Target, the cyanophage baseplate Pam3 plug gp18 domain-containing protein from Pasteurellaceae (possibly a single domain of it): MTLKIYEVPVKNIPNQSLSVVVGGIGFDIELNTRLNEELYLSLKANGKSILNNRICRDRTPLISVEYLNVGNVNLAFFDTQGKQNPHYQALGTRYKLIFVER
Starting binder, an antibody Fv given as VH and then VL: VH: QVQLQESGPGLVKPSETLSLTCTVSGGSISDNYLSWIRQPPGKGLEWIGYIENPENTNYNPSLKSRVTISVDTAKNQFSLNLNSVTAADTAVYYCARDPDKEKGGARQLLNLLVWGQGTPVTVSS VL: DIVMTQSPLSLPVTPGEPASMSCRSSQSLEDYFFIIFLDWYLQKPGQSPQLLIYLDSNRVSGVSDRFSGSGSGTNFTLKISRVEAEDVGVYYCMQNYEGTLTFGPGTKVDIK

Co-folded model of the target and the binder:
């Protein structure tokens, strides 16, 4: 089975919402930066919430179990210049949001 | 079809700056990874760096102090500047670009899909 | 820095027979989701490099199914199930794991 890997463009701002289609599934993504500057992600798949405020760490899958209606899709942040956890000031540049589809 | 073509002087004197331009036709350079790679005569490939935009660049650590990659979106071009060249910088220089974006706003995670033809550069007195 | 090595550096082949070559990295290129950040390129004589395989085992559209990539951790293999004369050239592996790109030294494939 071939992996498909995609980058979803995100902005370098502390809080944002965006939508993307991966594997035929519409995802709604909410990124929020807390006062300690750690980044959190909330996710809906086809309108249904599947993640609420999950902490974002470098190369760490955000969906810890396979959910019904998301198929074989997962996502993570990827530091293109090292192994640091994502920070809002370099989102979309150094820190890329990637989706994996199996 | 996206096509890339390198251009610039084929001969550069030692200690001077090597300047090359890659012209992209049949496609855009906006929101793309735009890369430079070189190959010394009879040797292997060496990645120089990439740029997506002025705030997202990454360079080979061995060249970082001498390298600048820049984009001119108005001309659909991106450029390489390599300072203080020596004979060791003699090589064929290639530019390369990542794939077009997918429908739905995602793009594939691979950088060096489309390559230029390469342009030879000799550093000599 | 991730060091890439390739073996053999020179691989004489006979058309119609299988061929195999190896690539090694100084640290694991495997991450979450079992993604392997290892690509394979072919540079035919007098030509620019072309991408064959990305992320260990994914063939680029238009690349013959005679080519297959596999590997895990630090050891990677490119196989050609049946060599053709057009397969002559230098094969490079490349890592794209930590934001920098590093090519291996190449395996030169020539007809015996």
């Amino acid at each position: 089975m071939t992996l498909k890997i995609y980058e979803v463009p995100v902005k370098n701002i502390p809080n944002q919402s965006l939508s993307v289609v991966v594997g035929g599934i519409g995802f709604d993504i909410e990124l929020n930066t807390r006062l300690n500057e750690e980044l959190y992600l909330s996710l809906k798949a086809n309108g249904k919430s599947i993640l609420n405020n999950r902490i974002c760490r470098d190369r760490t899958p955000l969906i810890s179990v396979e959910y019904l209606n998301v198929g074989n899709v997962n996502l993570a942040f990827f530091d293109t210049q090292g192994k640091q956890n994502p920070h809002y000031q370099a989102l979309g540049t150094r820190y890329k949001l990637i989706f994996v589809e199996r | 079809q996206v096509q890339l073509q390198e251009s610039g002087p084929g001969l550069v004197k030692p200690s001077e700056t090597l300047s090359l331009t890659c012209t992209v036709s049949g496609g855009s350079i906006s929101d793309n990874y735009l890369s430079w790679i070189r190959q010394p005569p009879g040797k292997g490939l060496e990645w120089i760096g990439y740029i997506e935009n002025p705030e997202n660049t990454n360079y080979n650590p061995s060249l970082k102090s001498r390298v600048t990659i820049s984009v001119d979106t108005a001309k659909n071009q991106f450029s390489l500047n390599l300072n203080s060249v020596t004979a060791a910088d003699t090589a064929v220089y290639y530019c390369a670009r990542d794939p077009d974006k997918e429908k739905g706003g995602a793009r594939q995670l691979l950088n060096l899909l489309v390559w230029g033809q390469g342009t030879p550069v000799t550093v000599s007195s | 820095d991730i060091v890439m090595t390739q073996s053999p550096l020179s691989l004489p082949v006979t058309p119609g027979e299988p061929a195999s070559m190896s690539c090694r990295s100084s640290q694991s290129l495997e991450d979450y989701f079992f993604i392997i950040f290892l690509d394979w390129y072919l540079q035919k004589p007098g030509q620019s490099p072309q991408l064959l395989i990305y992320l260990d085992s994914n063939r680029v559209s238009g690349v013959s199914d005679r080519f297959s990539g596999s590997g895990s951790g630090t050891n990677f293999t490119l196989k050609i199930s049946r060599v053709e004369a057009e397969d002559v050239g230098v094969y490079y592996c490349m890592q794209n794991y930590e934001g920098t790109l590093t090519f291996g030294p190449g395996t030169k494939v020539d007809i015996k």

Residues are numbered sequentially along each chain as shown, not by an antibody scheme. Poses and outcomes alike are computed: a model's prediction, not an assay, decides how each candidate ranks.

The site on the target combines strands (K4 to V8, V20 and V21, N74 to F78, K96 to V100) with loops around L3, R59 to P61, T80 to K83 and T93. It offers nonpolar surface at L3, I5, F78, I98 and V100, many positive charges, and one acidic residue, E7, among them. In the starting pose, VH R107 and L109 (CDR-H3) pair backbone to backbone with target E7 and I5. R107 also forms a salt bridge with E7, and VH E52 (CDR-H2) forms one with K96. VL F33 (CDR-L1) lies among target P61, N74, L75, A76 and V100.

The first candidate carries VH Q108L + VL Y32R. VH Q108, in CDR-H3, only grazes target I5 and Y6, while VL Y32, in CDR-L1, packs against R59 and P61. According to the prediction, this variant binds the target better than the running best, here the starting binder, and both replacements are carried forward. VH L108 now packs against Y6, and VL R32 hydrogen-bonds to T60 and to the backbone of D58. A nonpolar side chain beside Y6 and a charged one near D58 both seem reasonable, but the pair is not separated.

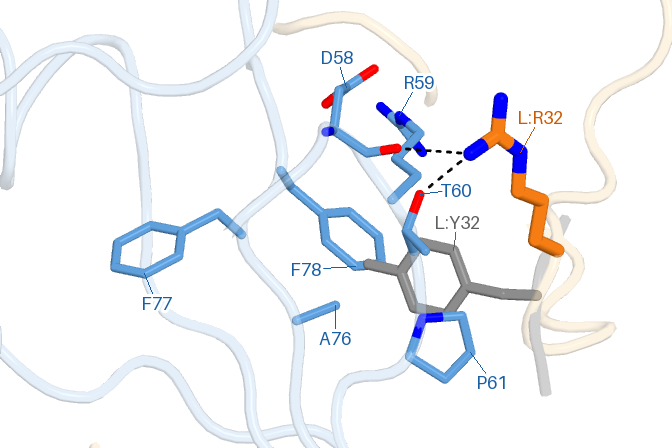
VL Y32R, with the old side chain in gray, the new one in orange and target residues including D58, R59, T60 and P61 in blue. These views use one predicted model apiece and draw its polar contacts as dashes; the text counts only contacts that most of the models share.

VL Y97R is a single replacement in CDR-L3, where Y97 packs against target R59 and hydrogen-bonds to it through its own backbone. In the model, this change leaves binding to the target about as it was, and the running best stands. R97 keeps the backbone hydrogen bond but brings a second positive charge close to R59. The retained bond may offset that repulsion.

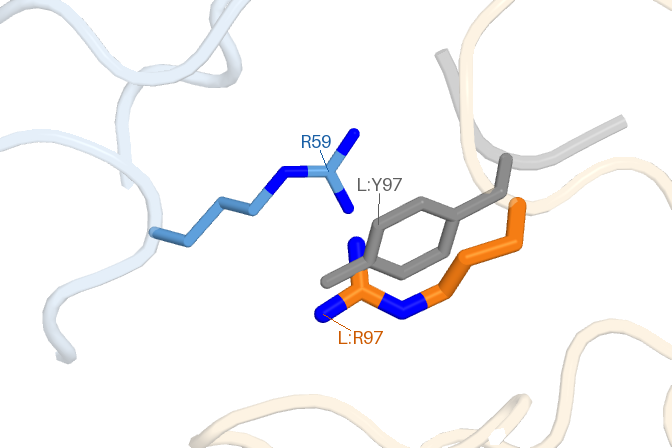
VL Y97R beside target R59.

Here VH R107Y + VL R32N is examined. VH R107 pairs with target E7 through both backbone and salt bridge, with K96 as a nearby like charge; VL R32 hydrogen-bonds to T60 and the D58 backbone. Predicted binding is diminished by the pair, which is not kept. VH Y107 merely grazes I5, and VL N32 has only slight contact with P61. Tyrosine cannot replace arginine's charge opposite E7, a likely part of the loss, though asparagine's share is unknown.

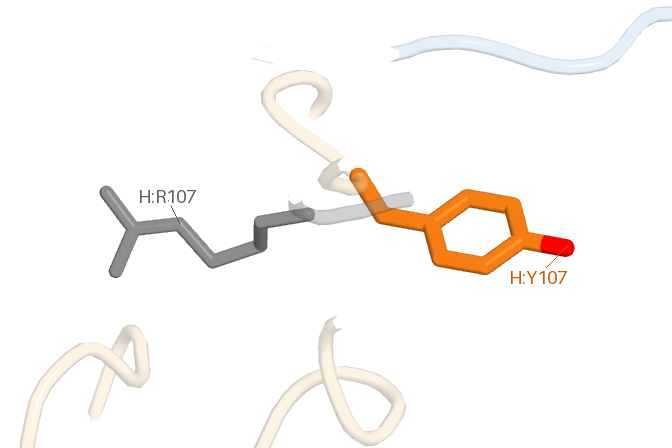
VH R107Y, with the old binder laid onto the new pose; no target residue is close enough to be drawn.

The next candidate joins three VL replacements, R32G + L55P + N58D. R32 makes the hydrogen bonds just described; in CDR-L2, L55 packs against target L3 and I5, and N58 hydrogen-bonds to the L3 backbone. Carrying them, the binder is predicted to be essentially unchanged in binding relative to the running best, which stays. G32 has no steady contact, and P55 and D58 just brush L3. Elsewhere, VL D56 gains a salt bridge with R102 and VL Q27 a hydrogen bond to K83, which may make up for the losses.

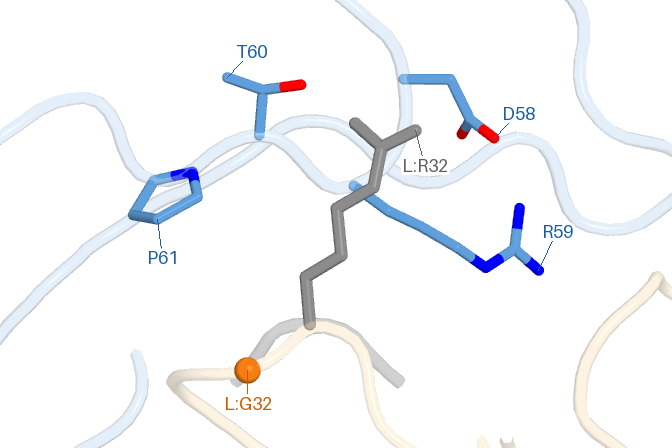
VL R32G near target D58, R59, T60 and P61.

VH G104K + VL F33Y + VL Y97Q comes next. VH G104 pairs backbone to backbone with target V21. VL F33 packs among P61, N74, L75, A76, F78 and V100 and hydrogen-bonds through its backbone to R102; VL Y97 contacts R59. Now, when it comes to this trio, predicted binding gets worse, and the running best remains. None of the three new residues is placed reliably, so the contacts cannot explain the result. A tyrosine hydroxyl may suit the largely nonpolar surroundings of VL 33 poorly.

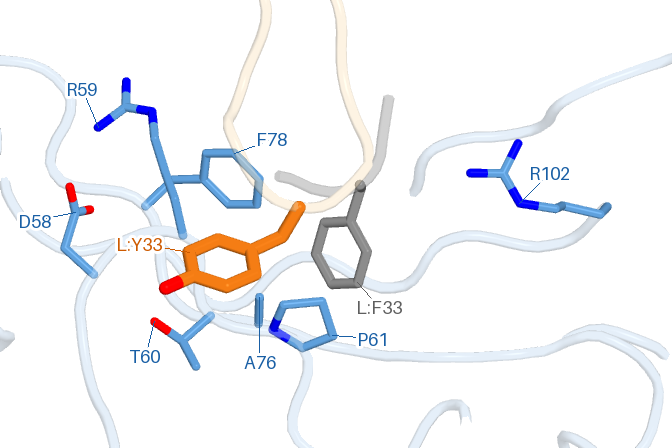
VL F33Y near target P61, A76, F78 and R102.

The same VL position returns in VH T57K + VH N111G + VL F33L. VH T57 and N111 have no steady target contact in the running best, whereas F33 has the broad packing described above. What happens to predicted binding is that it goes up, and all three replacements are carried forward. L33 keeps every F33 contact except the packing on L75. VH K57 hydrogen-bonds to Q81 through its backbone, G111 still touches nothing, and VH N58 gains a hydrogen bond to the T80 backbone. Leucine plausibly works because it stays nonpolar, but the trio's gain cannot be divided.

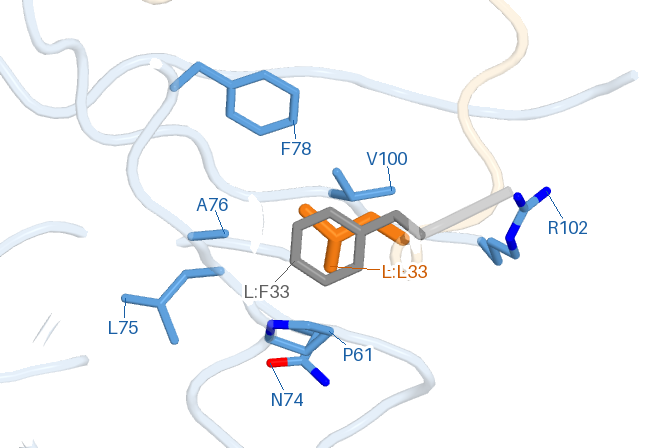
VL F33L among target P61, N74, L75, A76, F78, V100 and R102.

The following candidate has VH Y50I + VH N56D + VL F34L. In CDR-H2, Y50 hydrogen-bonds to the target's T80 backbone, and N56 packs on T80 and hydrogen-bonds to T80 and Q81. VL F34 reaches R102 through its backbone. According to the prediction, the variant binds the target worse than the running best and is set aside. I50 loses steady contact, while L34 keeps its backbone bond. D56 forms a salt bridge with K96, but VH E52 loses its own, so K96 may simply be changing partners while D56 also sits near the like charge of E7.

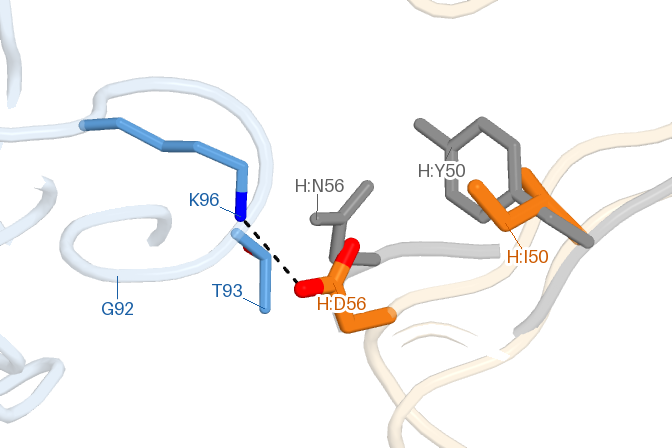
VH Y50I and N56D near target G92, T93 and K96, with the old binder laid onto the new pose.

VH L108Y tests a single position in CDR-H3, where L108 packs against target I98 in the running best. In the model, this replacement weakens binding to the target by a wide margin and is dropped. Y108 only skims I5, and contacts from VH N56 and N58 to T80 disappear as well. Because the change stands alone, the predicted loss belongs to it; a bulkier, more polar side chain probably fits this nonpolar spot badly.

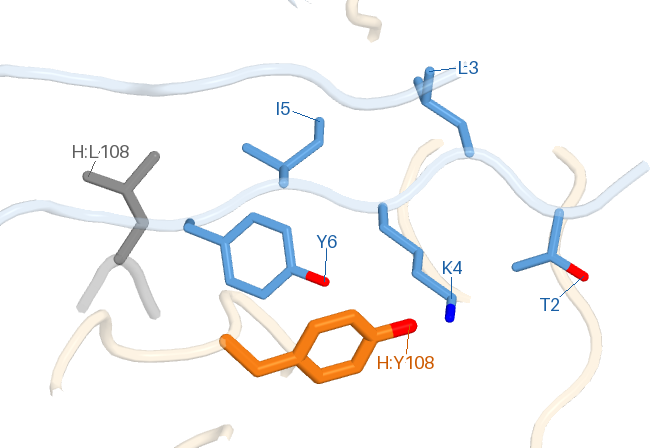
VH L108Y near target residues T2 to Y6, with the old binder laid onto the new pose.

Here VL R32Y + F34G is examined. R32 now packs against target T60 and P61, and F34 hydrogen-bonds to R102 through its backbone. Predicted binding is strongly diminished by the pair, and the running best stands. Neither new residue has a dependable position, so the contacts give no firm explanation. Glycine's flexibility may unsettle this part of CDR-L1.

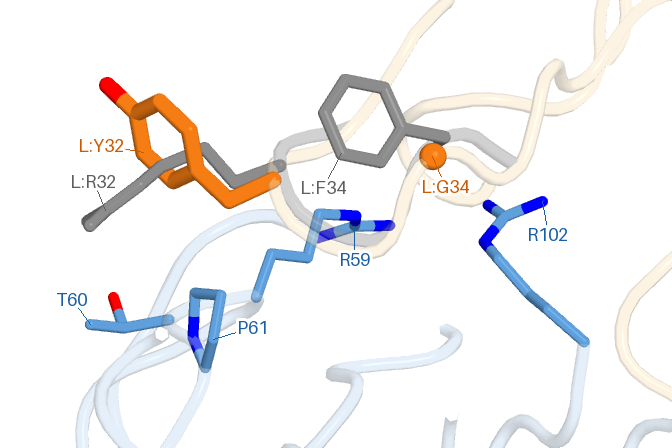
VL R32Y and F34G near target R59, T60, P61 and R102.

Another trio is VH N56F + VH G104D + VL G99P. N56 holds its hydrogen bonds to target T80 and Q81, G104 now pairs backbone to backbone with E7, and VL G99 barely meets T80. Carrying these, the binder is predicted to be severely impaired in binding relative to the running best, and none is kept. F56 packs more widely, over T80, Q81, T93 and K96, and P99 packs on T80 and Q81, yet D104 loses its pairing. Added packing evidently does not rescue the trio; phenylalanine's inability to hydrogen-bond through its side chain may contribute.

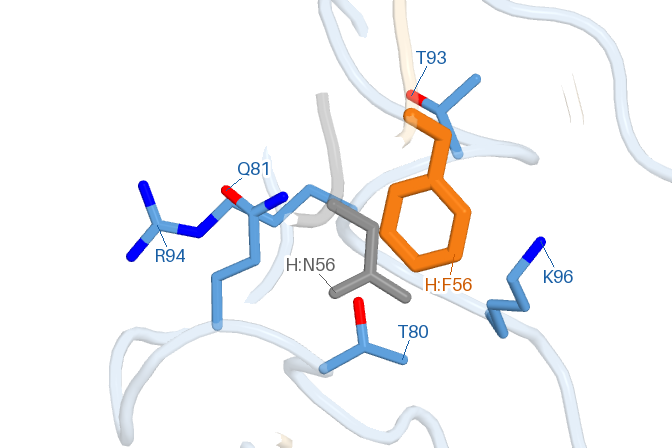
VH N56F near target T80, Q81, T93, R94 and K96.

Three CDR-L1 replacements follow, VL R32Y + L33G + I35V. R32 packs against target T60 and P61; L33 against P61, N74, A76, F78 and V100; I35 against L3, I5, F78 and V100. Now, when it comes to this set, predicted binding gets much worse, and the running best remains. Y32 packs on P61 and A76, and V35 retains only I5. G33 has no steady contact, and its lack of a side chain is a likely reason for part of the loss.

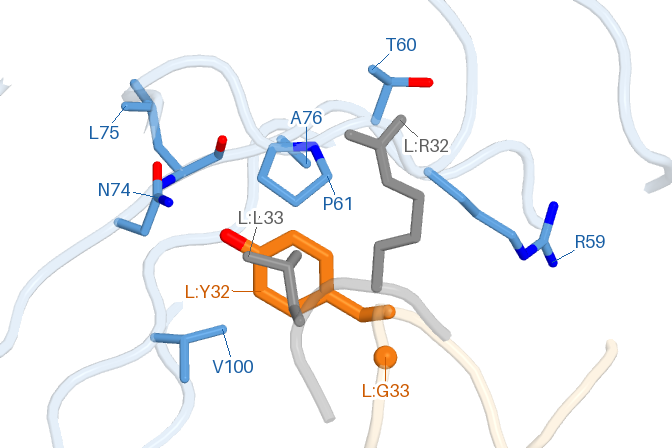
VL R32Y and L33G near target T60, P61, N74, A76 and V100.

VL F37W changes one aromatic residue in CDR-L1 for another; F37 packs against target F78. What happens to predicted binding is that it goes up, and W37 is carried forward. It packs on the same F78, while neighboring VL I35 loses its contact with I5. The contact list does not show why this is better, though tryptophan's larger aromatic surface may suit F78.

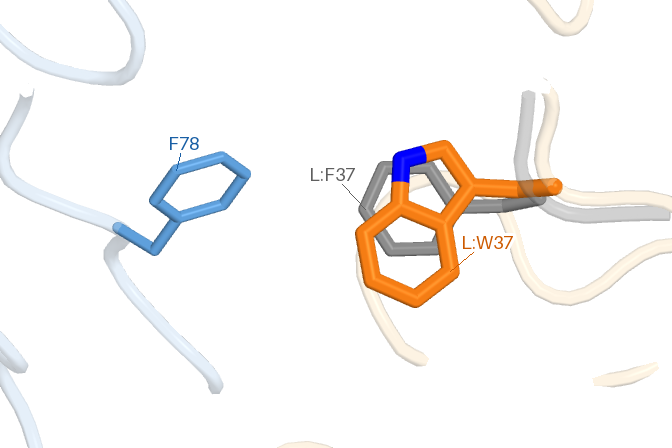
VL F37W against target F78.

The next candidate combines VH E52Y + N56T + R107V. E52 has its salt bridge with target K96, N56 its hydrogen bonds to T80 and Q81, and R107 its salt bridge with E7 plus contacts to G92 and K96. According to the prediction, this variant binds the target far worse than the running best, which is retained. Y52 packs on T93, T56 on Q81, and V107 on Y6 and E7. Both salt bridges are gone, a plausible cause, although the three changes are not separated.

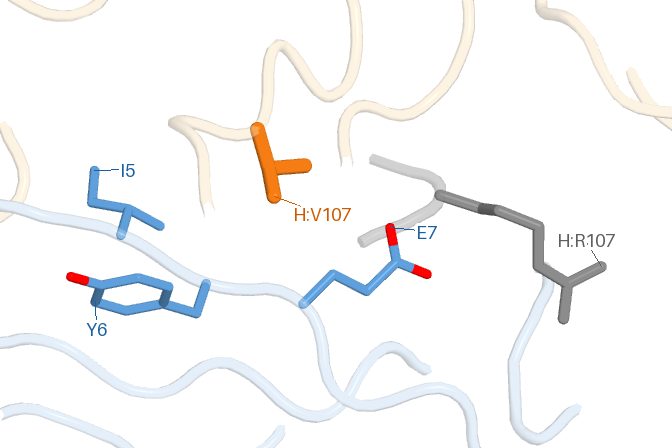
VH R107V near target I5, Y6 and E7, with the old binder laid onto the new pose.

VH E52Q + VH N56Y + VL E98L again touches charged positions. E52 bridges target K96, N56 bonds to T80 and Q81, and VL E98, in CDR-L3, forms a salt bridge with K83. In the model, the trio leaves binding to the target about as it was, and it is not adopted. Q52 hydrogen-bonds to E7 and K96; Y56 hydrogen-bonds to T80 and packs on T80, T93, R94 and K96; L98 still packs on K83. These polar and packing contacts may compensate for the lost charges.

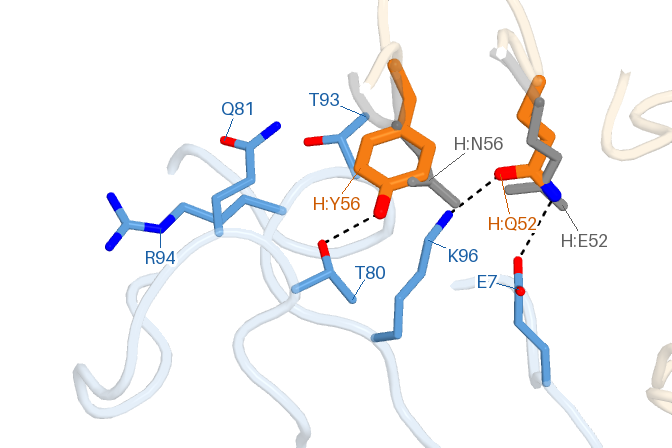
VH E52Q and N56Y near target E7, T80, Q81, T93, R94 and K96, with the old binder laid onto the new pose.

Here VH K101E + VL I35V + VL Y97L is examined. VH K101 and VL Y97 have no steady target contact in the running best, and VL I35 packs on L3. Predicted binding is enhanced by the trio, and all three replacements are carried forward. V35 packs on L3, I5 and V100, a nonpolar match that may help. E101 remains without steady contact and L97 only grazes R59, so their shares are unknown.

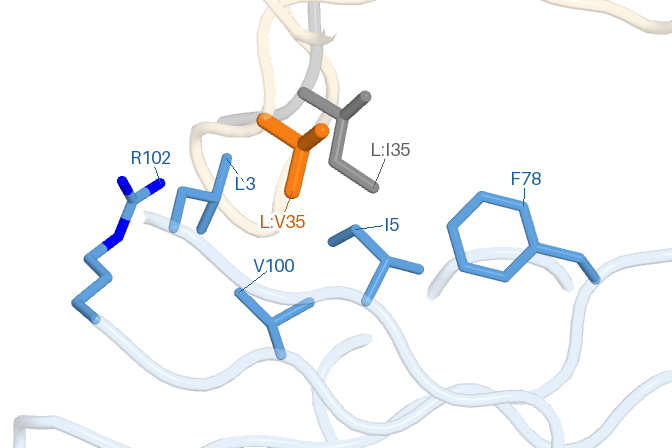
VL I35V near target L3, I5, F78, V100 and R102.

VH E55G + L113G removes two side chains. E55, in CDR-H2, packs on target T93 and R94; L113, in CDR-H3, has no steady contact. Carrying both, the binder is predicted to be about unchanged in binding relative to the running best, which stays as it is. G55 retains only faint contact with T80, Q81, T93 and R94, and VH N53 loses a hydrogen bond to the T93 backbone. The packing by E55 is perhaps too peripheral to matter much.

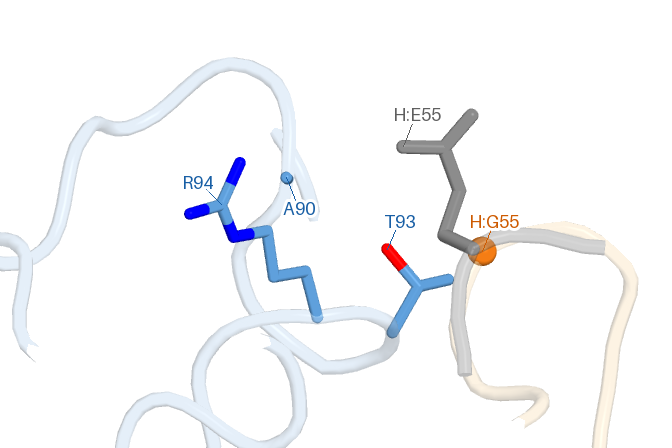
VH E55G near target A90, T93 and R94.

The overall best is therefore the candidate with VH T57K, K101E, Q108L and N111G and VL Y32R, L33 in place of F33, I35V, F37W and Y97L. It is predicted to bind far better than the starting binder.

Final binder, VH and then VL: VH: QVQLQESGPGLVKPSETLSLTCTVSGGSISDNYLSWIRQPPGKGLEWIGYIENPENKNYNPSLKSRVTISVDTAKNQFSLNLNSVTAADTAVYYCARDPDEEKGGARLLLGLLVWGQGTPVTVSS VL: DIVMTQSPLSLPVTPGEPASMSCRSSQSLEDRLFVIWLDWYLQKPGQSPQLLIYLDSNRVSGVSDRFSGSGSGTNFTLKISRVEAEDVGVYYCMQNLEGTLTFGPGTKVDIK

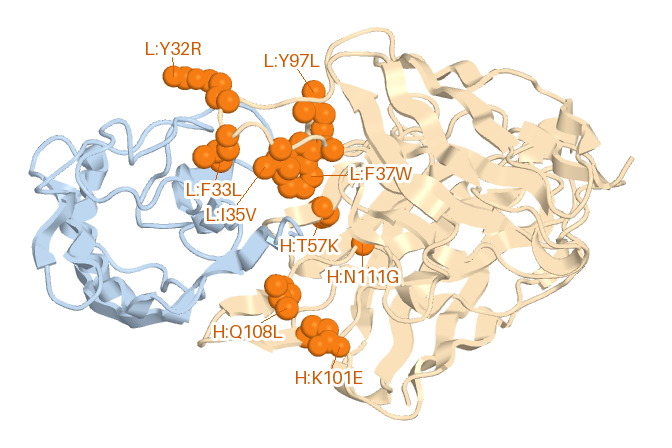
The whole final complex, with the target in pale blue, the binder in pale orange and the side chains that differ from the start as orange spheres.

Taken together, the predictions favor a binder that meets this target's nonpolar strands with nonpolar side chains and its charges with opposite ones. In CDR-H3, position 108 wants leucine; tyrosine there is the clearest single liability. Arginine at 107 suits E7, and both candidates that lose it fall, though always alongside other changes. Glycine at 104 is best left alone, with the same caveat. In CDR-L1, position 33 wants a nonpolar side chain such as leucine, not glycine and probably not tyrosine; 35 accepts isoleucine or valine; and 37 favors tryptophan against F78. Position 34 is best kept as phenylalanine, while arginine at 32 is favored but not shown to be essential, since glycine is tolerated in one combination. In CDR-H2, asparagine at 56 serves T80 and Q81 well, and tyrosine, which can still hydrogen-bond, is tolerated in one combination. Glutamate at 52 suits K96, with glutamine a possible substitute. VL 97 and VH 55 appear permissive. What to avoid, above all, is emptying the nonpolar pocket around VL 33 or giving up the charge pairing with E7 and K96 without replacement contacts.